An aspartate on a helix, surrounded by alanines and a leucine, marks this site on an AlpA family transcriptional regulator from Rhodanobacteraceae.

The target sequence, possibly one domain of the protein: MQSAPARQPLQWLRLPDLITRRRRSRSATYRDIEDGLFPPPVRLGANSSVWPEFEVDAIDRARLAGASDDDIRALVAQQVQNRKAAA

The starting design, a 90-residue minibinder: SNPIINIPLKKGEKISKEDKEKLEKLIEEVEDDAEVVVLKGKDKNGRPLYRLLIFDENGVYLVRIAGKKLNIKAKSAKEALKKILEQLEQ

Backbone model:
Amino acid sequence: MQSAPARQPLQWLRLPDLITRRRRSRSATYRDIEDGLFPPPVRLGANSSVWPEFEVDAIDRARLAGASDDDIRALVAQQVQNRKAAA
Amino acid sequence: SNPIINIPLKKGEKISKEDKEKLEKLIEEVEDDAEVVVLKGKDKNGRPLYRLLIFDENGVYLVRIAGKKLNIKAKSAKEALKKILEQLEQ
Repeated sequence: MQSAPARQPLQWLRLPDLITRRRRSRSATYRDIEDGLFPPPVRLGANSSVWPEFEVDAIDRARLAGASDDDIRALVAQQVQNRKAAA
Repeated sequence: SNPIINIPLKKGEKISKEDKEKLEKLIEEVEDDAEVVVLKGKDKNGRPLYRLLIFDENGVYLVRIAGKKLNIKAKSAKEALKKILEQLEQ
């Protein structure tokens, strides 16, 4: 189970932030989502898609530690599940 | 210590002394307030697979344990690791 960090307010990232931060294009990002390697966006409105920063941070840090694609898929699946439980 | 610890157990196998020492060392290294994400799943053979992602100010650790069903309900990374070690010694 993963929870949001308790120490600070929830921060959101937009797609341009992700492209810069992750150095992956828009199409690559959505391909990663399709492949289960990145969480889907949260829609705040008709034209507003965002990602919780703590989820992106966890993926980046797991990759830095040497996590495999299967490890990342497991993490992403849990992140999505945690969103449902938070509602 | 190594940020990735793999403990693949065959049916009925107990944790090796080497792997036990790796977990004990990790328990000492992890800060009391480190965050943990416990990921429950199955490996390619359908046997239990657990992943602990531990987020510490000093780094990120990944512990994989396969082959034994575990109960990992814990409020902290240290508690989770201690419970895992206790169960793997049985």

That aspartate is target D71, and the binder lays its strands across it, forming salt bridges through R51 and R64. All structures and binding outcomes here are a model's predictions, not measurements. Each candidate makes swaps in the running best, initially the starting binder.

## Candidate 1

V37→E, L62→F and G67→S come together. V37 rests on target Q2, L62 on target A67 and D71, and G67 has no steady partner. This variant's predicted binding falls far below the running best. No reliable pose emerges, so contacts cannot show which swap is responsible.

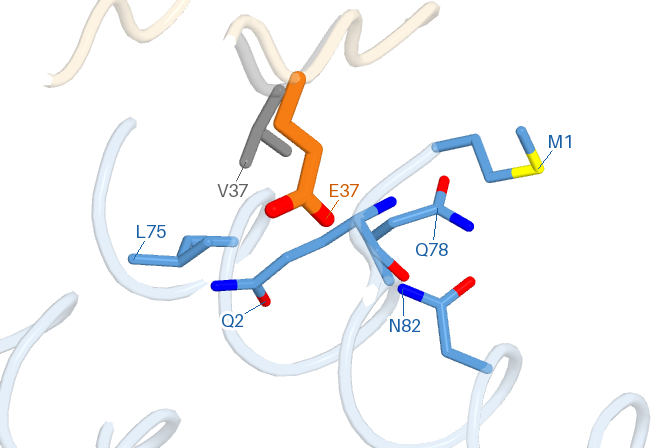
V37→E overlaid on the earlier pose near target Q2 and Q78, with the old side chain gray, the new orange and target residues blue. Dashes in these pictures mark polar contacts in a single prediction; a bond that most other predictions lack is treated as absent in the text.

## Candidate 2

V37→N and L53→F replace side chains touching target Q2 and L75, respectively. Given these swaps, the model expects diminished binding. N37 only grazes target L75, while F53 meets target D71 and L75, and binder I4 gains target A65. Losing the Q2 contact may matter, but neither swap is isolated.

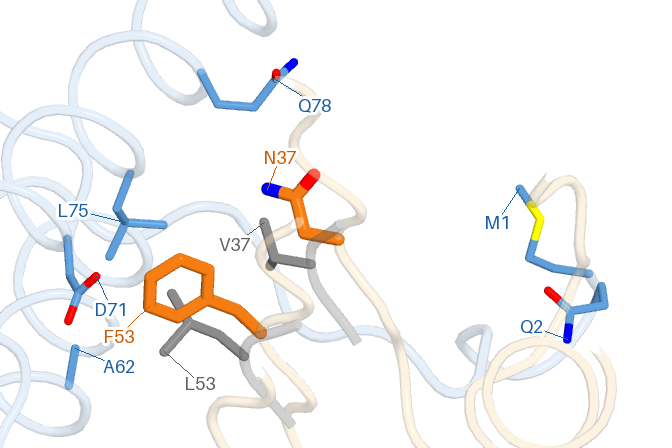
L53→F and V37→N with target Q2, D71 and L75.

## Candidate 3

R64→L replaces an arginine salt-bridged to target D71. The mutant is predicted to bind far less avidly than the running best. The model cannot place it confidently, suggesting that the charge pair, which leucine cannot form, anchors the binder.

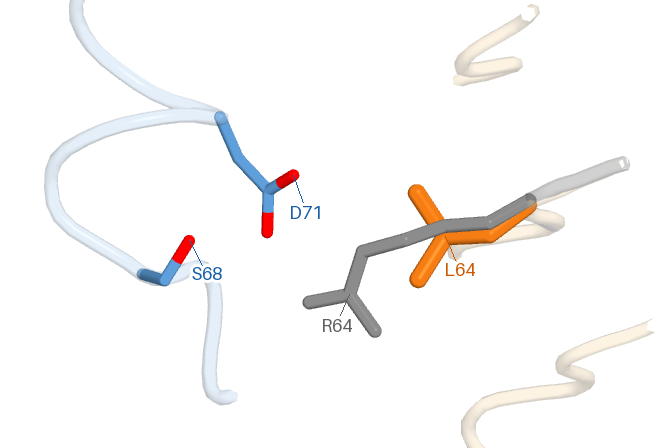
R64→L on the earlier pose, beside target S68 and D71.

## Candidate 4

This candidate combines E35→S, L39→V and L53→D. E35 grazes target P5, L39 lies against target A74, L75 and Q78, and L53 also meets L75. For modelled binding, the combination is very harmful. The pose is uncertain, though a carboxylate facing a leucine is a plausible cost.

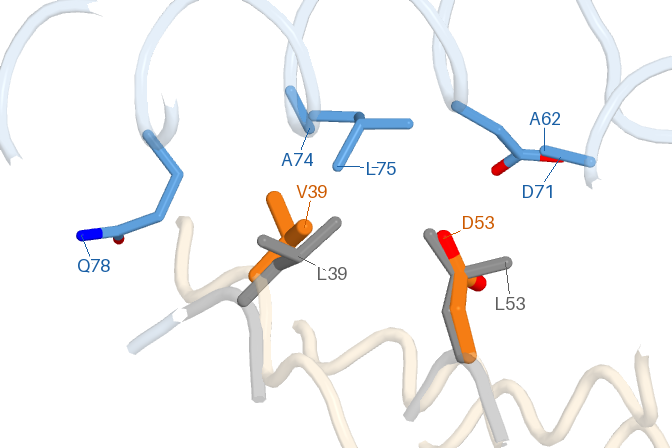
L39→V and L53→D on the earlier pose, with target A74, L75 and Q78.

## Candidate 5

L62→F, now alone, enlarges the side chain on target A67 and D71. From what the model says, it likely diminishes binding. The binder adopts a different pose, with F62 against target I33 and E34, perhaps because the ring does not fit the original spot.

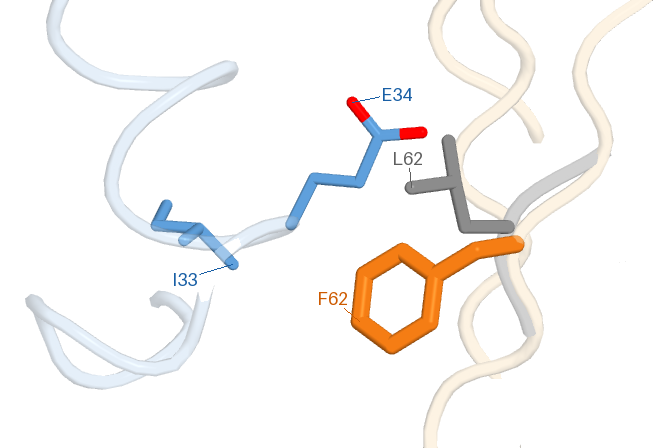
L62→F near target I33 and E34, with the old binder overlaid on the new pose.

## Candidate 6

L39→S shrinks the residue on target A74, L75 and Q78, while F55→I removes the ring on target A58 and R61. In predicted binding, the variant greatly underperforms the running best. It has no dependable pose, possibly because both swaps reduce nonpolar packing.

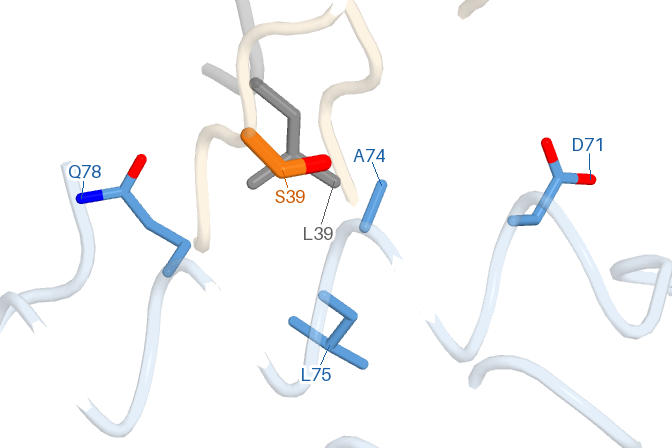
L39→S with target A74, L75 and Q78.

## Candidate 7

The swaps are K11→E, V37→E and L53→Y. Loop residue K11 has no lasting contact, V37 touches target Q2, and L53 touches target L75. The model expects sharply diminished binding. It settles on no pose; added polarity at 37 or 53 could be responsible.

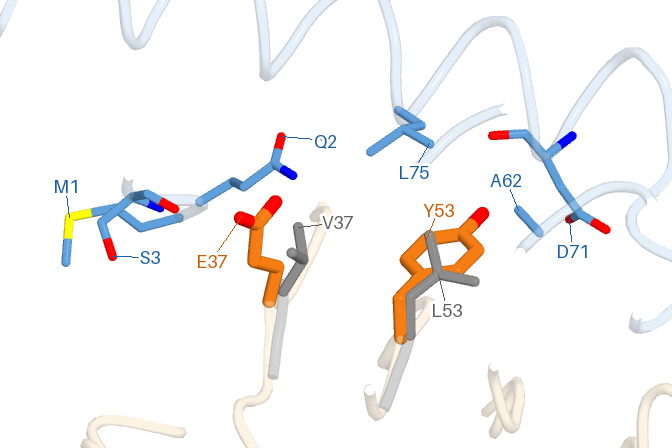
L53→Y and V37→E on the earlier pose, near target Q2 and L75.

## Candidate 8

Here E35→R joins L39→I and R51→T. E35 brushes target P5, L39 covers target A74, L75 and Q78, and R51 lies on target A74 while pairing with D71. The mutant is expected to bind less avidly than the running best. Its placement is unresolved, and the missing salt bridge is a reasonable suspect.

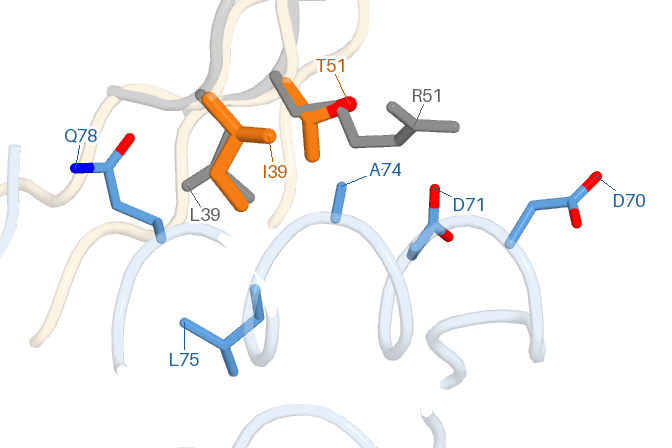
L39→I and R51→T on the earlier pose, with target D71, A74 and L75.

## Candidate 9

L39→I returns with V60→A. L39 contacts target A74, L75 and Q78, and V60, on the fourth strand, contacts target R61 and A65. For predicted binding, the pair is beneficial, and this becomes the running best. I39 keeps the same partners, while A60 retains only R61. Isoleucine's preference for strands or alanine's smaller size may improve the fit, but the contacts do not say.

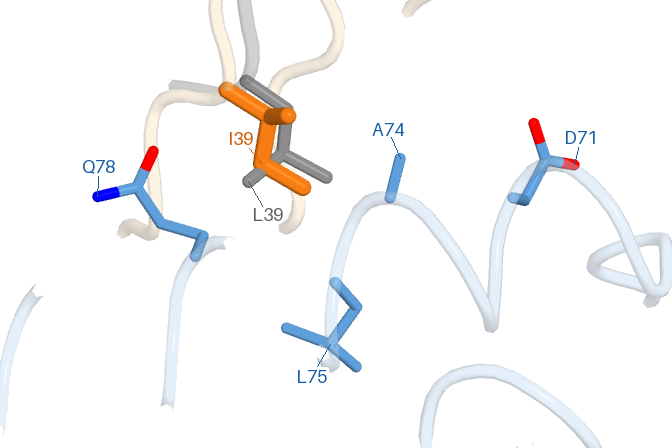
L39→I with target A74, L75 and Q78.

## Candidate 10

Next come I4→F, A60→G and R64→M. Loop residue I4 touches target A65 and G66, A60 touches target R61, and R64 pairs with target D71. According to the model, the set likely weakens binding greatly. No convincing pose remains. As in candidate 3, the charge at 64 is gone, which may be explanation enough.

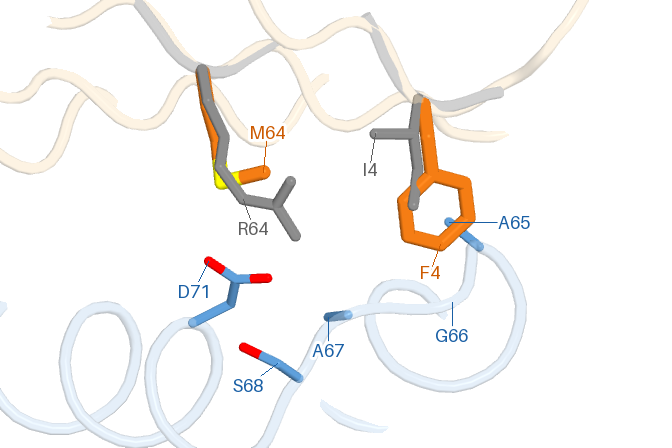
I4→F and R64→M on the earlier pose, near target G66 and D71.

## Candidate 11

D56→N neutralizes a third-strand residue with no steady target contact in the running best. The variant's computed binding roughly parallels that design's, and the swap is not kept. N56 finds no partner either, so this charge probably matters little.

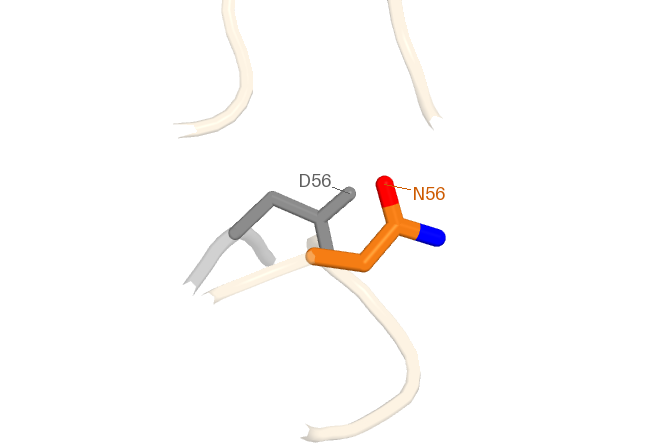
D56→N, with no target residue close enough to draw.

## Candidate 12

L53→F, by itself, alters the third-strand residue on target A62 and L75. Given this swap, the model expects improved binding, and it is carried forward. F53 keeps those partners and reaches target D71, while the backbone at binder D56 and G59 gains hydrogen bonds to target R61. The ring may fill the space better and help seat the sheet.

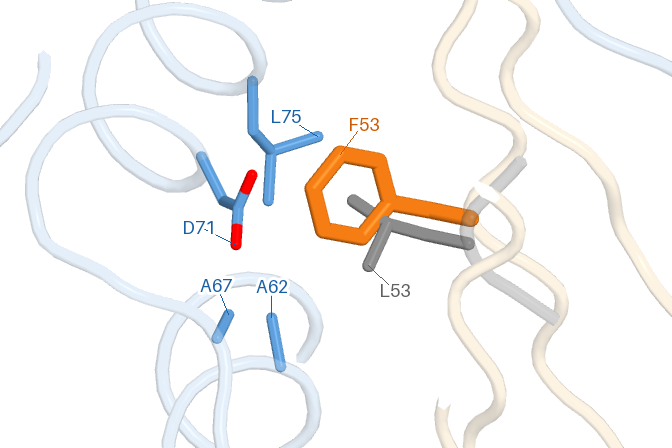
L53→F with target A62, D71 and L75.

## Candidate 13

F53→Y adds a hydroxyl to the ring on target A62, D71 and L75, and I72→V trims a loop residue grazing target M1. In the model, this mutant should bind far less avidly. It lacks a trustworthy pose. Burying a hydroxyl without a partner is a likely penalty, though I72→V cannot be excluded.

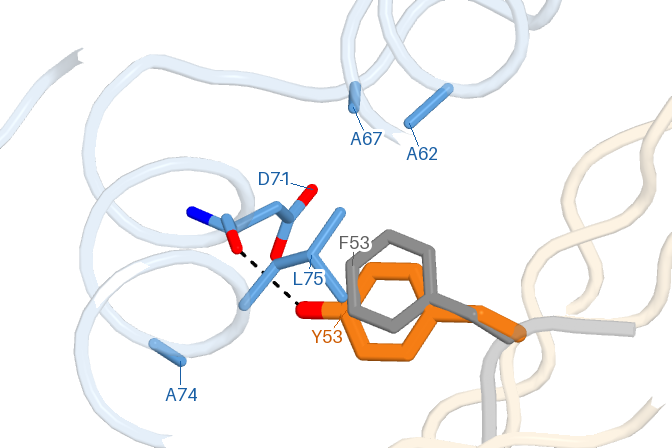
F53→Y with target A62, D71 and L75.

## Candidate 14

V36→I, V38→L and R51→Q arrive together. V36 and V38 make backbone hydrogen bonds with target S3 and M1, respectively, and R51 pairs with target D71 and touches A74. For computed binding, the set is very harmful.

I36 now meets target M1, L38 merely brushes target Q78, and Q51 hydrogen-bonds to D71. Binder V37 and F55 gain target L75, while binder G59 loses its bond to target R61. A neutral amide may be a poor substitute for the salt bridge, but the lost backbone bonds could matter too.

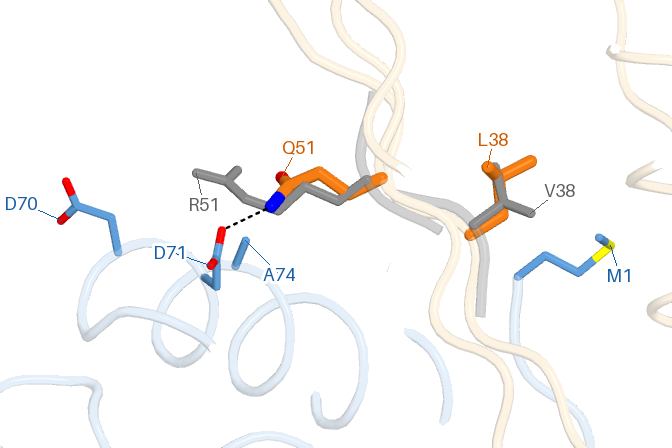
R51→Q and V38→L with target M1, D71 and A74.

## Candidate 15

The swaps are I4→P, V37→N and L52→V. I4 rests on target G66, V37 now rests on target Q78, and L52 has no regular target contact. The model suggests that they likely enhance binding, and all are kept.

P4 stays on G66, and N37 hydrogen-bonds to Q78. Binder F55 gains target A62 and binder A60 gains target L64 and A65, while binder P3 loses its packing on A65 and binder F53 leaves target D71 and L75. The new bond or the shifted packing may help. V37→N and L53→F fare worse together in candidate 2, so their value apparently depends on the surrounding sequence.

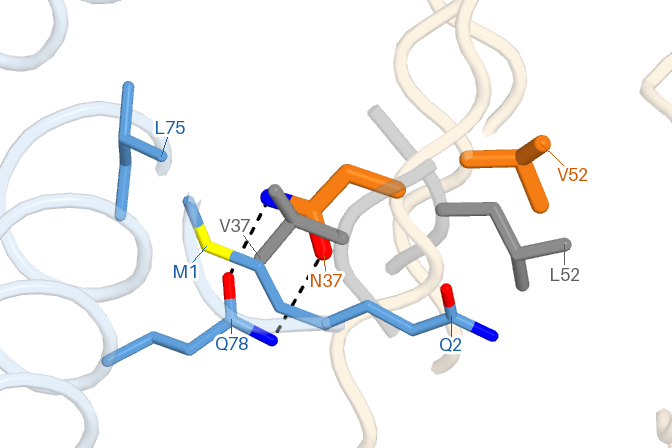
V37→N and L52→V with target L75 and Q78.

## Candidate 16

This candidate carries I39→T, F53→Y and D56→V. I39 covers target A74, L75 and Q78, F53 touches target A62, and the D56 backbone bonds to target R61. Its predicted binding falls far short of the running best. T39 keeps only L75, Y53 stays on A62, and V56 loses its bond. Binder N37 also loses its bond to Q78, and binder F55 leaves A62. Polar groups at 39 and 53 may loosen the nonpolar patch.

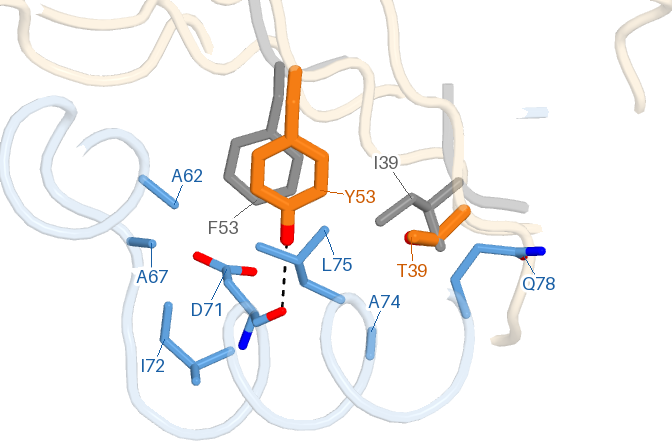
F53→Y and I39→T with target A62, L75 and Q78.

## Candidate 17

P3→K changes a loop residue that skims target A65. The model expects essentially unaltered binding, and the swap is not kept. K3 skims the same alanine, probably too lightly to matter.

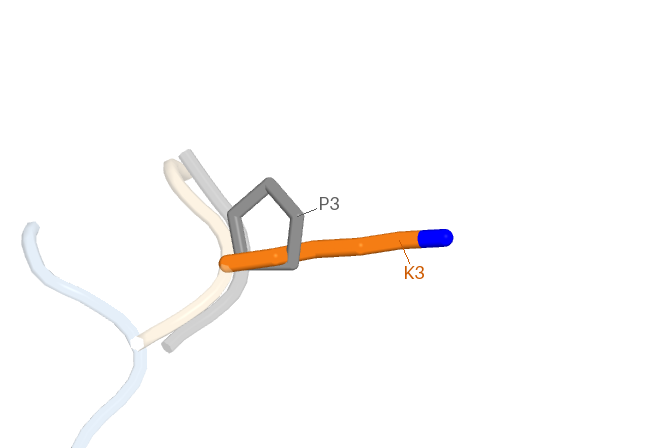
P3→K, with no target residue near enough to show.

## What the predictions favor

The best design overall is candidate 15, predicted to bind far better than the start. It carries I4→P, V37→N, L39→I, L52→V, L53→F and V60→A.

Its sequence: SNPPINIPLKKGEKISKEDKEKLEKLIEEVEDDAEVNVIKGKDKNGRPLYRVFIFDENGAYLVRIAGKKLNIKAKSAKEALKKILEQLEQ

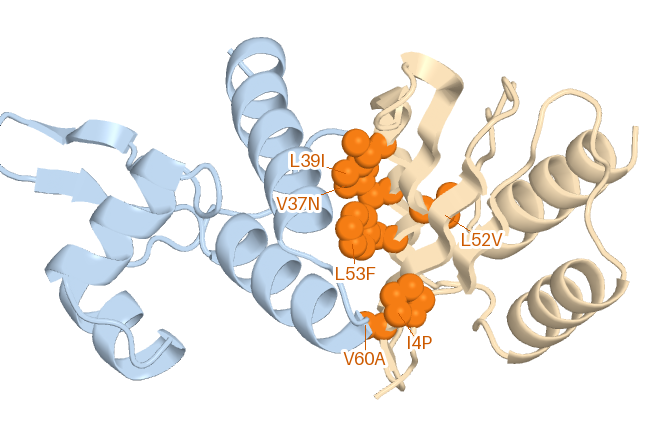
The final complex, with the target pale blue, the binder pale orange and side chains that differ from the start as orange spheres.

The predictions favor arginines at binder positions 51 and 64, paired with target D71; the evidence is cleanest at 64, where a swap is tested alone. Around them belong nonpolar side chains: isoleucine at 39 against target A74, L75 and Q78, phenylalanines at 53 and 55 along the helix bearing target A58 and A62, and leucine at 62 over target A67. A small alanine at 60 and an asparagine at 37 bonding to target Q78 suit the final pose, though neither is tested alone. Binder position 56 meets target R61 through its backbone and tolerates asparagine.

The model disfavors removing either arginine and placing phenylalanine at 62. On the less direct evidence of combined swaps, it also argues against glutamate at 37 and polar side chains at 39 or 53, including tyrosine at 53.